# Exploring a nanobody interface with a DUF2489 protein

The target is a DUF2489 domain-containing protein from Undibacterium.

Target sequence: MNHEDYVQSVHGQIVKTAMAMQSGEMSYLLGARKLDALRHEASVKNDDEDFMVFVAIASDTDDFPLGTVREYWDKDALAKLQPEIDAAETWAREHSEHICAKLIRRFS

Starting nanobody, numbered sequentially rather than by an antibody scheme: DVQLVESGGGLVQPGGSLRLSCAASESNFSSIIWAWYRQGPGEQRELVAVITSAGKQYYADSVKGRFTISRDNAKNMVYLLMSNLRPEDTAVYYCNRLGRDPWGQGTQVTVSS

Structure prediction before any mutation:
Amino acid sequence: MNHEDYVQSVHGQIVKTAMAMQSGEMSYLLGARKLDALRHEASVKNDDEDFMVFVAIASDTDDFPLGTVREYWDKDALAKLQPEIDAAETWAREHSEHICAKLIRRFS
Amino acid sequence: DVQLVESGGGLVQPGGSLRLSCAASESNFSSIIWAWYRQGPGEQRELVAVITSAGKQYYADSVKGRFTISRDNAKNMVYLLMSNLRPEDTAVYYCNRLGRDPWGQGTQVTVSS
Repeated sequence: MNHEDYVQSVHGQIVKTAMAMQSGEMSYLLGARKLDALRHEASVKNDDEDFMVFVAIASDTDDFPLGTVREYWDKDALAKLQPEIDAAETWAREHSEHICAKLIRRFS
Repeated sequence: DVQLVESGGGLVQPGGSLRLSCAASESNFSSIIWAWYRQGPGEQRELVAVITSAGKQYYADSVKGRFTISRDNAKNMVYLLMSNLRPEDTAVYYCNRLGRDPWGQGTQVTVSS
């Protein structure tokens, strides 16, 4: 796979991720982490304004156990932390949902 | 309703400094990710700086090293300290919640000899 093909595949992953966030299939917290990571692989400028909200969300929530890593956490610790994670999810959606549509238009 | 009032703009010579202020009427100010944007003559509005609720800072490459964003959660204020100003920094500057309505009137910064 050459570089151009790889970058196009990353653009497809950006769109797929943004759509999954909009549909509720993927959380805004996990989506922000994924979009932050994908911008490095998409030849997107470090200061790209469409990605900055996801960089900020990922940075402020990077210590929450999300996805499969939760399987390694103590259940009582997760239950105690879950209300903060739920509040952060709402907070993340409010800050970034308007950008998901922009990403879909830009990289489709 | 959110009201955003930007101030501190003005005319300054190249190499000069200004501090912009943003008063935000927002009950959850401390949890909001705040940003500064600017719009130059004939240009689209562009992101300049971001400060997260945890206080982490991010900057557009064109201003990195010259501008500093800060916040005062007790006063519901966001600031932009601009140093080593250049003519291309001439713009109306806006604070905002990362591109969400509403927007304030902005404050004009003009860098000219």

All structures and binding effects here are predicted, and none is measured.

## 1. R100W

The binder's R100, in CDR3, rests against target H98. Does R100W strengthen the binder's hold?

Result: No, predicted binding stays roughly level, so the starting design remains the baseline. Tryptophan touches target E94, H95, E97 and H98 and hydrogen-bonds to the backbone of E94 and H95. However, binder L98 loses its backbone hydrogen bond to H98, which may cancel the gain.

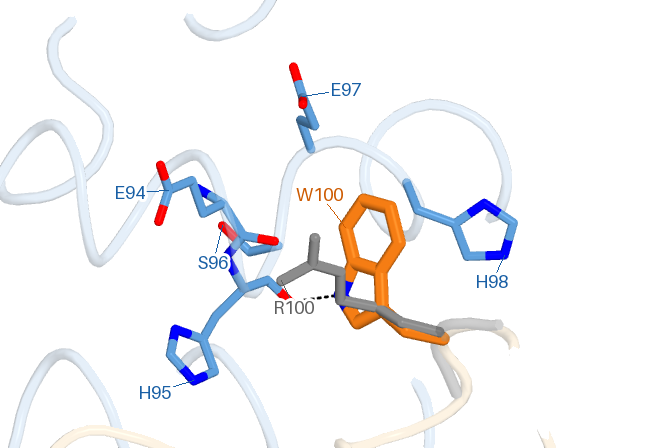
R100W beside target E94, H95, E97 and H98, with the old side chain gray, the new one orange and target residues blue. Dashes in these pictures mark polar contacts in a single prediction; some don't hold up in repeat predictions, and the text doesn't count them.

## 2. T52I

T52, in CDR2, sits against target A56 and D60 and hydrogen-bonds to D60. In which direction does T52I push binding?

Result: Sharply downward, in the prediction. No reliable bound arrangement emerges. Isoleucine lacks threonine's hydroxyl, which the acidic D60 probably needs as a partner.

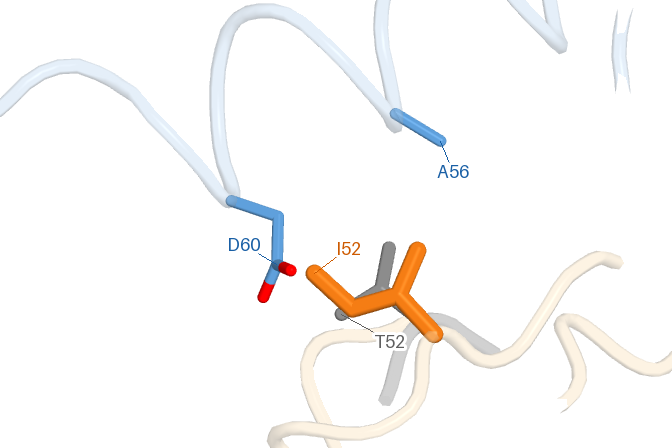
T52I with target A56 and D60.

## 3. I32L

I32, in CDR1, only grazes target H95. Would I32L likely compromise the hold?

Result: Yes, the predicted hold weakens. Leucine brushes target W91 and H95, and such faint contacts do not explain the loss.

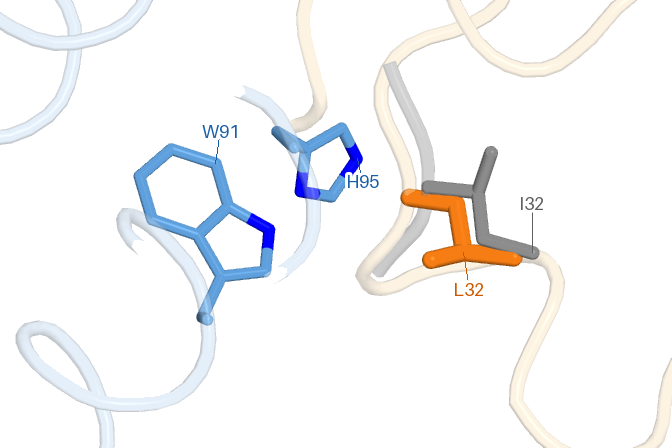
I32L near target W91 and H95.

## 4. L98N

L98, in CDR3, leans on target V53, and its backbone hydrogen-bonds to target H98. Does L98N strengthen binding?

Result: No, computed binding gets weaker. Asparagine still meets V53 and bonds to the backbone of target H95, but the H98 bond disappears. A polar amide is probably a poor neighbor for the nonpolar valine.

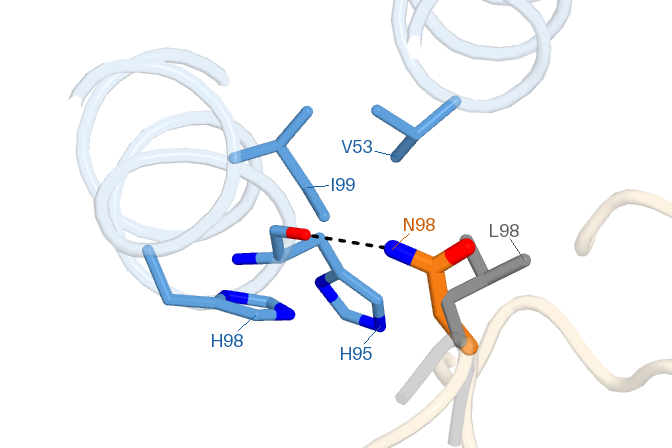
L98N among target V53, H95 and H98.

## 5. Y58R

Y58, in CDR2, covers target M52 and V55 and hydrogen-bonds to target S59. Which way does Y58R push binding?

Result: Downward, as modelled. Arginine keeps the M52 and V55 contacts but loses the S59 bond, and it brings positive charge near target R39. Both changes plausibly hurt.

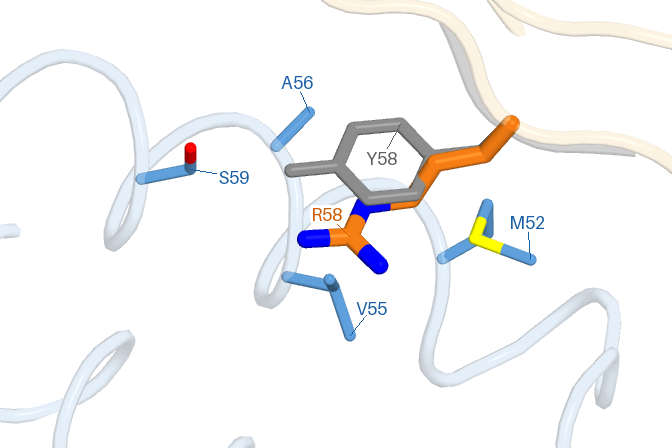
Y58R with target M52, V55 and S59.

## 6. I33M

I33, in CDR1, nestles against target A56, W91 and H95, with a backbone hydrogen bond to H95. Would I33M likely loosen the hold?

Result: Yes, it is predicted to. Methionine keeps these contacts and adds target I57, while binder Y58 reaches A56. Yet binder A54 loses its backbone bond to target D60, so the longer side chain may shift the neighboring loop.

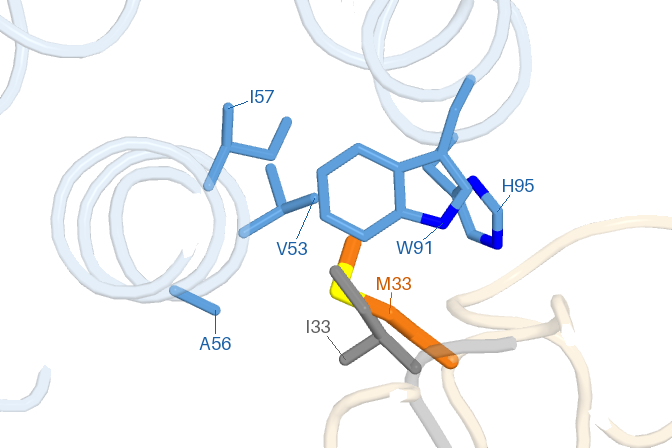
I33M among target A56, I57, W91 and H95.

## 7. A54K

A54, in CDR2, hydrogen-bonds to target D60 through its own backbone. Does A54K strengthen the hold?

Result: Yes, predicted binding strengthens greatly, and this design becomes the baseline. Lysine keeps that bond, lies along D60 and also bonds to the D60 backbone. A longer, flexible side chain seems to reach surface that alanine leaves uncovered.

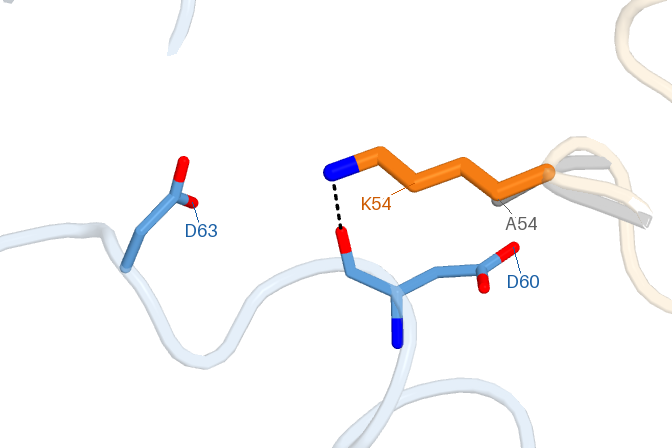
A54K near target D60 and D63.

## 8. I33N

The binder's I33 lies against target A56, W91 and H95. In which direction does I33N move binding?

Result: Steeply downward in the computation, which cannot place the binder with confidence. Asparagine probably suits this largely nonpolar patch poorly. Since methionine also fell short, shape seems to matter alongside hydrophobicity.

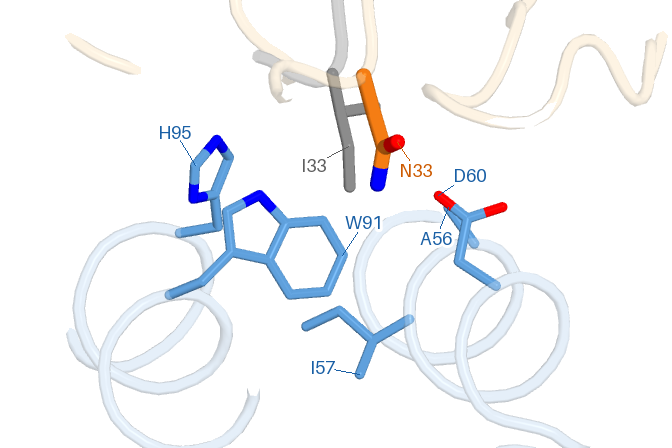
I33N with target A56, W91 and H95.

## 9. L98I

The binder's L98 contacts target V53 and makes a backbone bond to target H98. Would L98I likely compromise the hold?

Result: Unlikely; the predicted hold tightens, and L98I joins A54K in the baseline. The contacts are unchanged, so they do not explain the gain. Isoleucine branches closer to the backbone, which might steady the loop or fit V53 better.

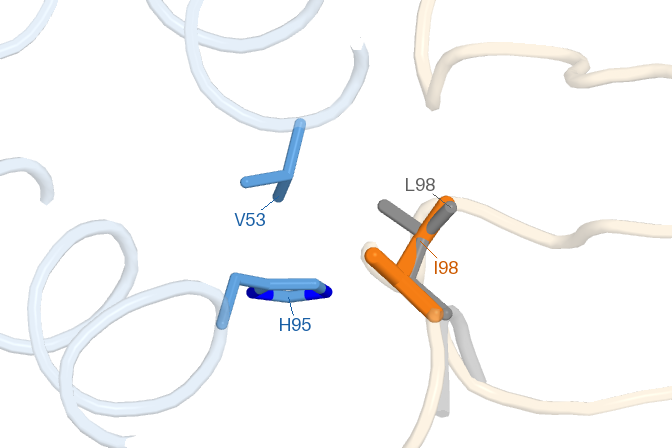
L98I beside target V53 and H95.

## 10. K54Y

The binder's K54 lies along target D60, bonding through both backbone and side chain. Does K54Y strengthen binding?

Result: No, modelled binding gets much weaker. Tyrosine still touches D60 but makes no hydrogen bond to it, and binder K56 loses its bond to the backbone of target S59. The rigid ring may pull CDR2 out of position.

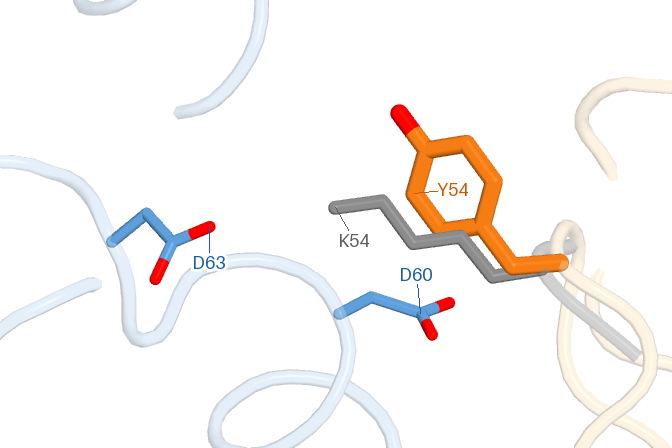
K54Y near target D60 and D63.

## 11. G99A

G99, in CDR3, has only a glancing contact with target H98. Which way does G99A push binding?

Result: Nowhere much; the prediction stays put, as does the baseline. Alanine also just skims H98, so its methyl group seems to find little to grip or disturb.

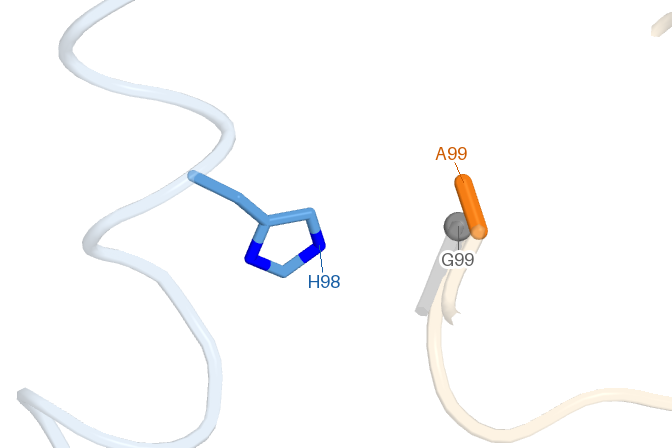
G99A next to target H98.

## 12. K56R

K56, in CDR2, hydrogen-bonds to the side chain and backbone of target S59. Would K56R likely compromise the hold?

Result: Unlikely; the computed hold is about the same, and the baseline keeps lysine. Arginine preserves these bonds and settles against S59. Either long, positive hydrogen-bond donor appears to serve.

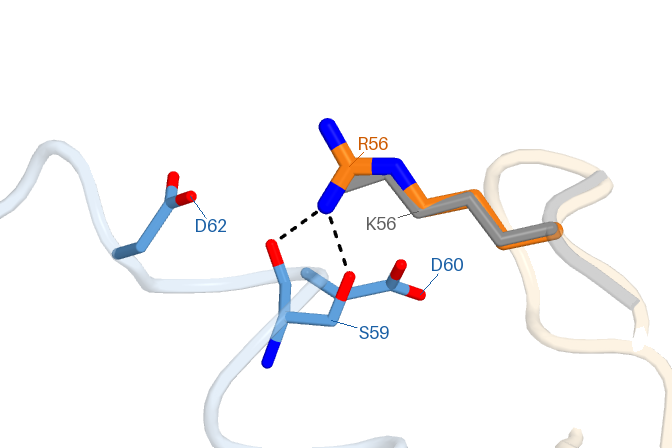
K56R with target S59, D60 and D62.

## 13. K54L

The binder's K54 rests on target D60 and hydrogen-bonds to it. Does K54L strengthen the hold?

Result: No, predicted binding stays roughly where it was, and lysine remains. Leucine loses the side-chain bond but keeps the close contact and the bond from its own backbone. This suggests that covering D60 without disturbing the loop matters more than positive charge.

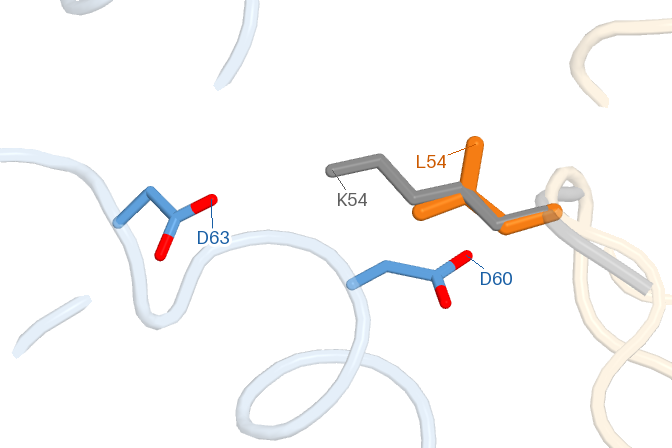
K54L near target D60 and D63.

## 14. K56D

The binder's K56 bonds to the side chain and backbone of target S59. In which direction does K56D push binding?

Result: Downward, by prediction. Aspartate still bonds to the serine side chain but no longer to its backbone. It also places negative charge near target D60, which probably repels it.

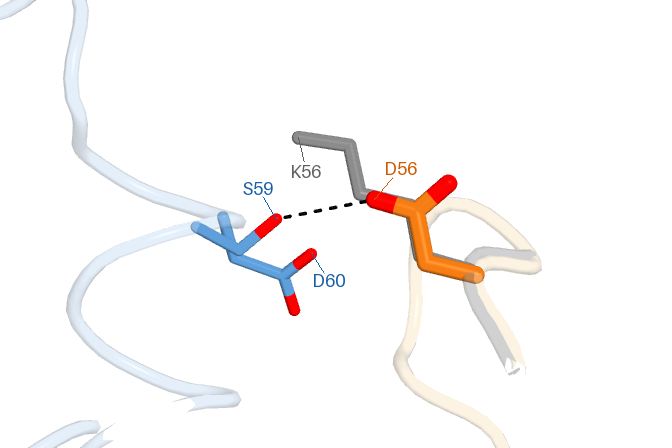
K56D beside target S59 and D60.

## 15. T52P

The binder's T52 touches target A56 and D60 and hydrogen-bonds to D60. Would T52P likely weaken the hold?

Result: Yes, the modelled loss is large. Proline retains only the A56 contact. Binder G55 gains a backbone bond to D60, but binder K56 and Y58 lose their bonds to target S59. Taken with T52I, this suggests that threonine's hydroxyl helps anchor CDR2.

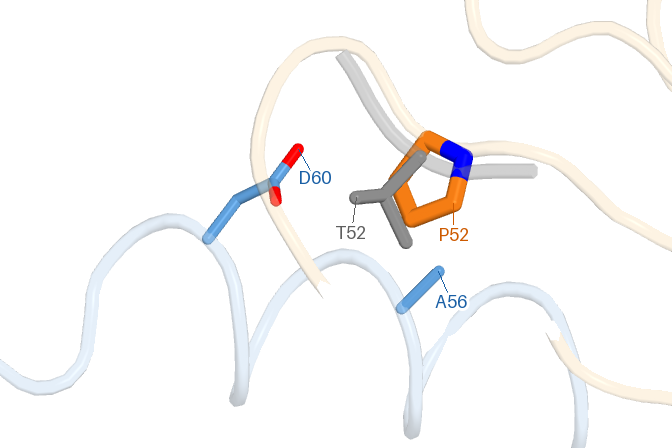
T52P with target A56 and D60.

## 16. Y58T

The binder's Y58 spans target M52 and V55 and bonds to target S59. Does Y58T strengthen binding?

Result: No, predicted binding gets weaker. Threonine scarcely reaches M52 and loses the other contacts. It has a hydroxyl, but apparently lacks the reach that tyrosine's ring provides.

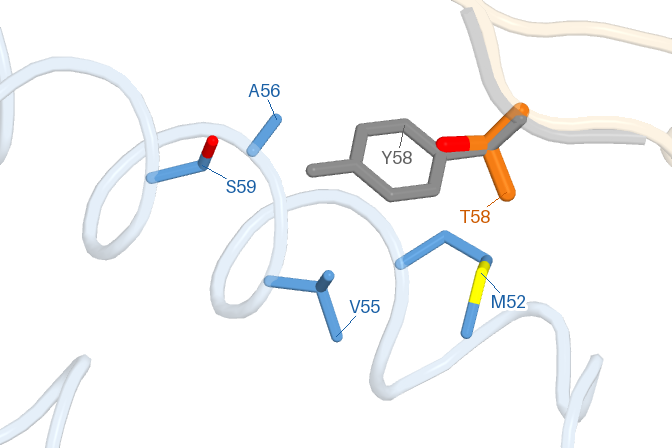
Y58T with target M52, V55 and S59.

## 17. S53P

S53, in CDR2, hydrogen-bonds to target D60 through its backbone and side chain. Which way does S53P push binding?

Result: Upward in the prediction, so S53P joins A54K and L98I in the baseline. Proline gives up the D60 bonds and sits against target W91, while binder K56 and Y58 close in on target S59 and A56, respectively. The added packing, perhaps with a stiffer loop, seems to outweigh the lost bonds.

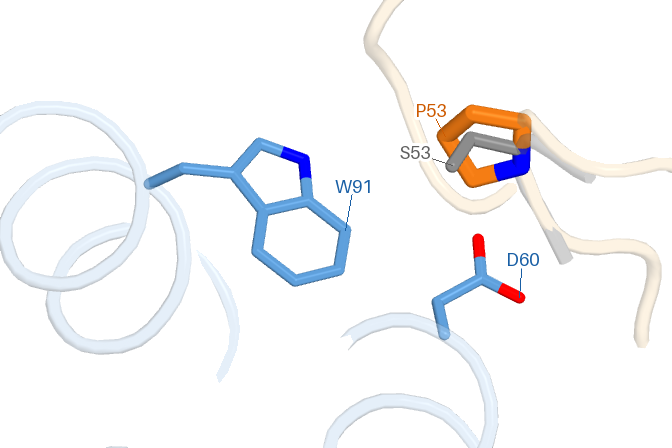
S53P with target D60 and W91.

## 18. K56W

The binder's K56 now rests against target S59 as well as bonding to its side chain and backbone. Would K56W likely compromise the hold?

Result: Yes, the computed hold weakens. Tryptophan covers target V55, A56 and S59 but keeps only the side-chain bond to S59. Binder K54 gains a salt bridge to target D63. Binder Y58 picks up target D47 but loses V55, A56 and its S59 bond, so the bulky ring probably displaces it.

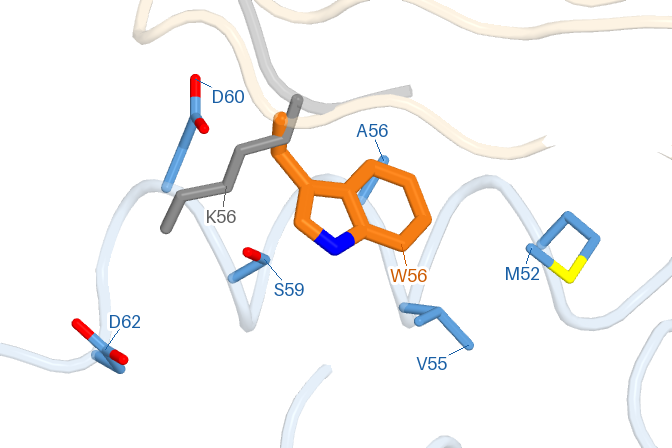
K56W among target V55, A56, S59 and D60.

## What this target wants from a binder

The best design carries S53P, A54K and L98I. It is predicted to bind far better than the starting nanobody, with a confidently modelled interface.

Final sequence: DVQLVESGGGLVQPGGSLRLSCAASESNFSSIIWAWYRQGPGEQRELVAVITPKGKQYYADSVKGRFTISRDNAKNMVYLLMSNLRPEDTAVYYCNRIGRDPWGQGTQVTVSS

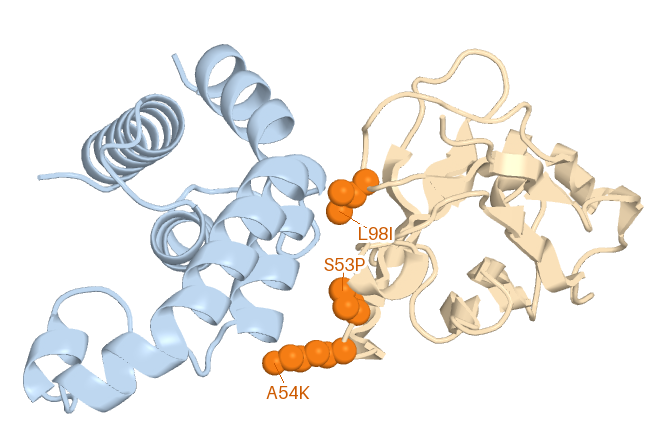
The whole final complex, with the target pale blue, the binder pale orange and the side chains that differ from the start as orange spheres.

The site is mostly helical, and CDR2 makes much of the contact. There the predictions favor threonine at 52 to bond with target D60, proline at 53 against target W91, and lysine or leucine at 54 to cover D60. They favor lysine or arginine at 56 for target S59, and tyrosine at 58 to bond with S59 while covering target M52, V55 and A56.

Elsewhere, they favor isoleucine at 33 against target A56, W91 and H95, at 98 against target V53, and, for less clear reasons, at 32. Positions 99 and 100 tolerate the replacements tried. Binder S31, L47 and D61 also contact the target but are untested.

The predictions argue against losing the hydroxyl at 52, placing asparagine at 33 or 98, putting aromatic rings at 54 or 56, and bringing like charges near target D60 or R39. Extra contacts at one position appear to help little when they cost neighboring residues their hydrogen bonds.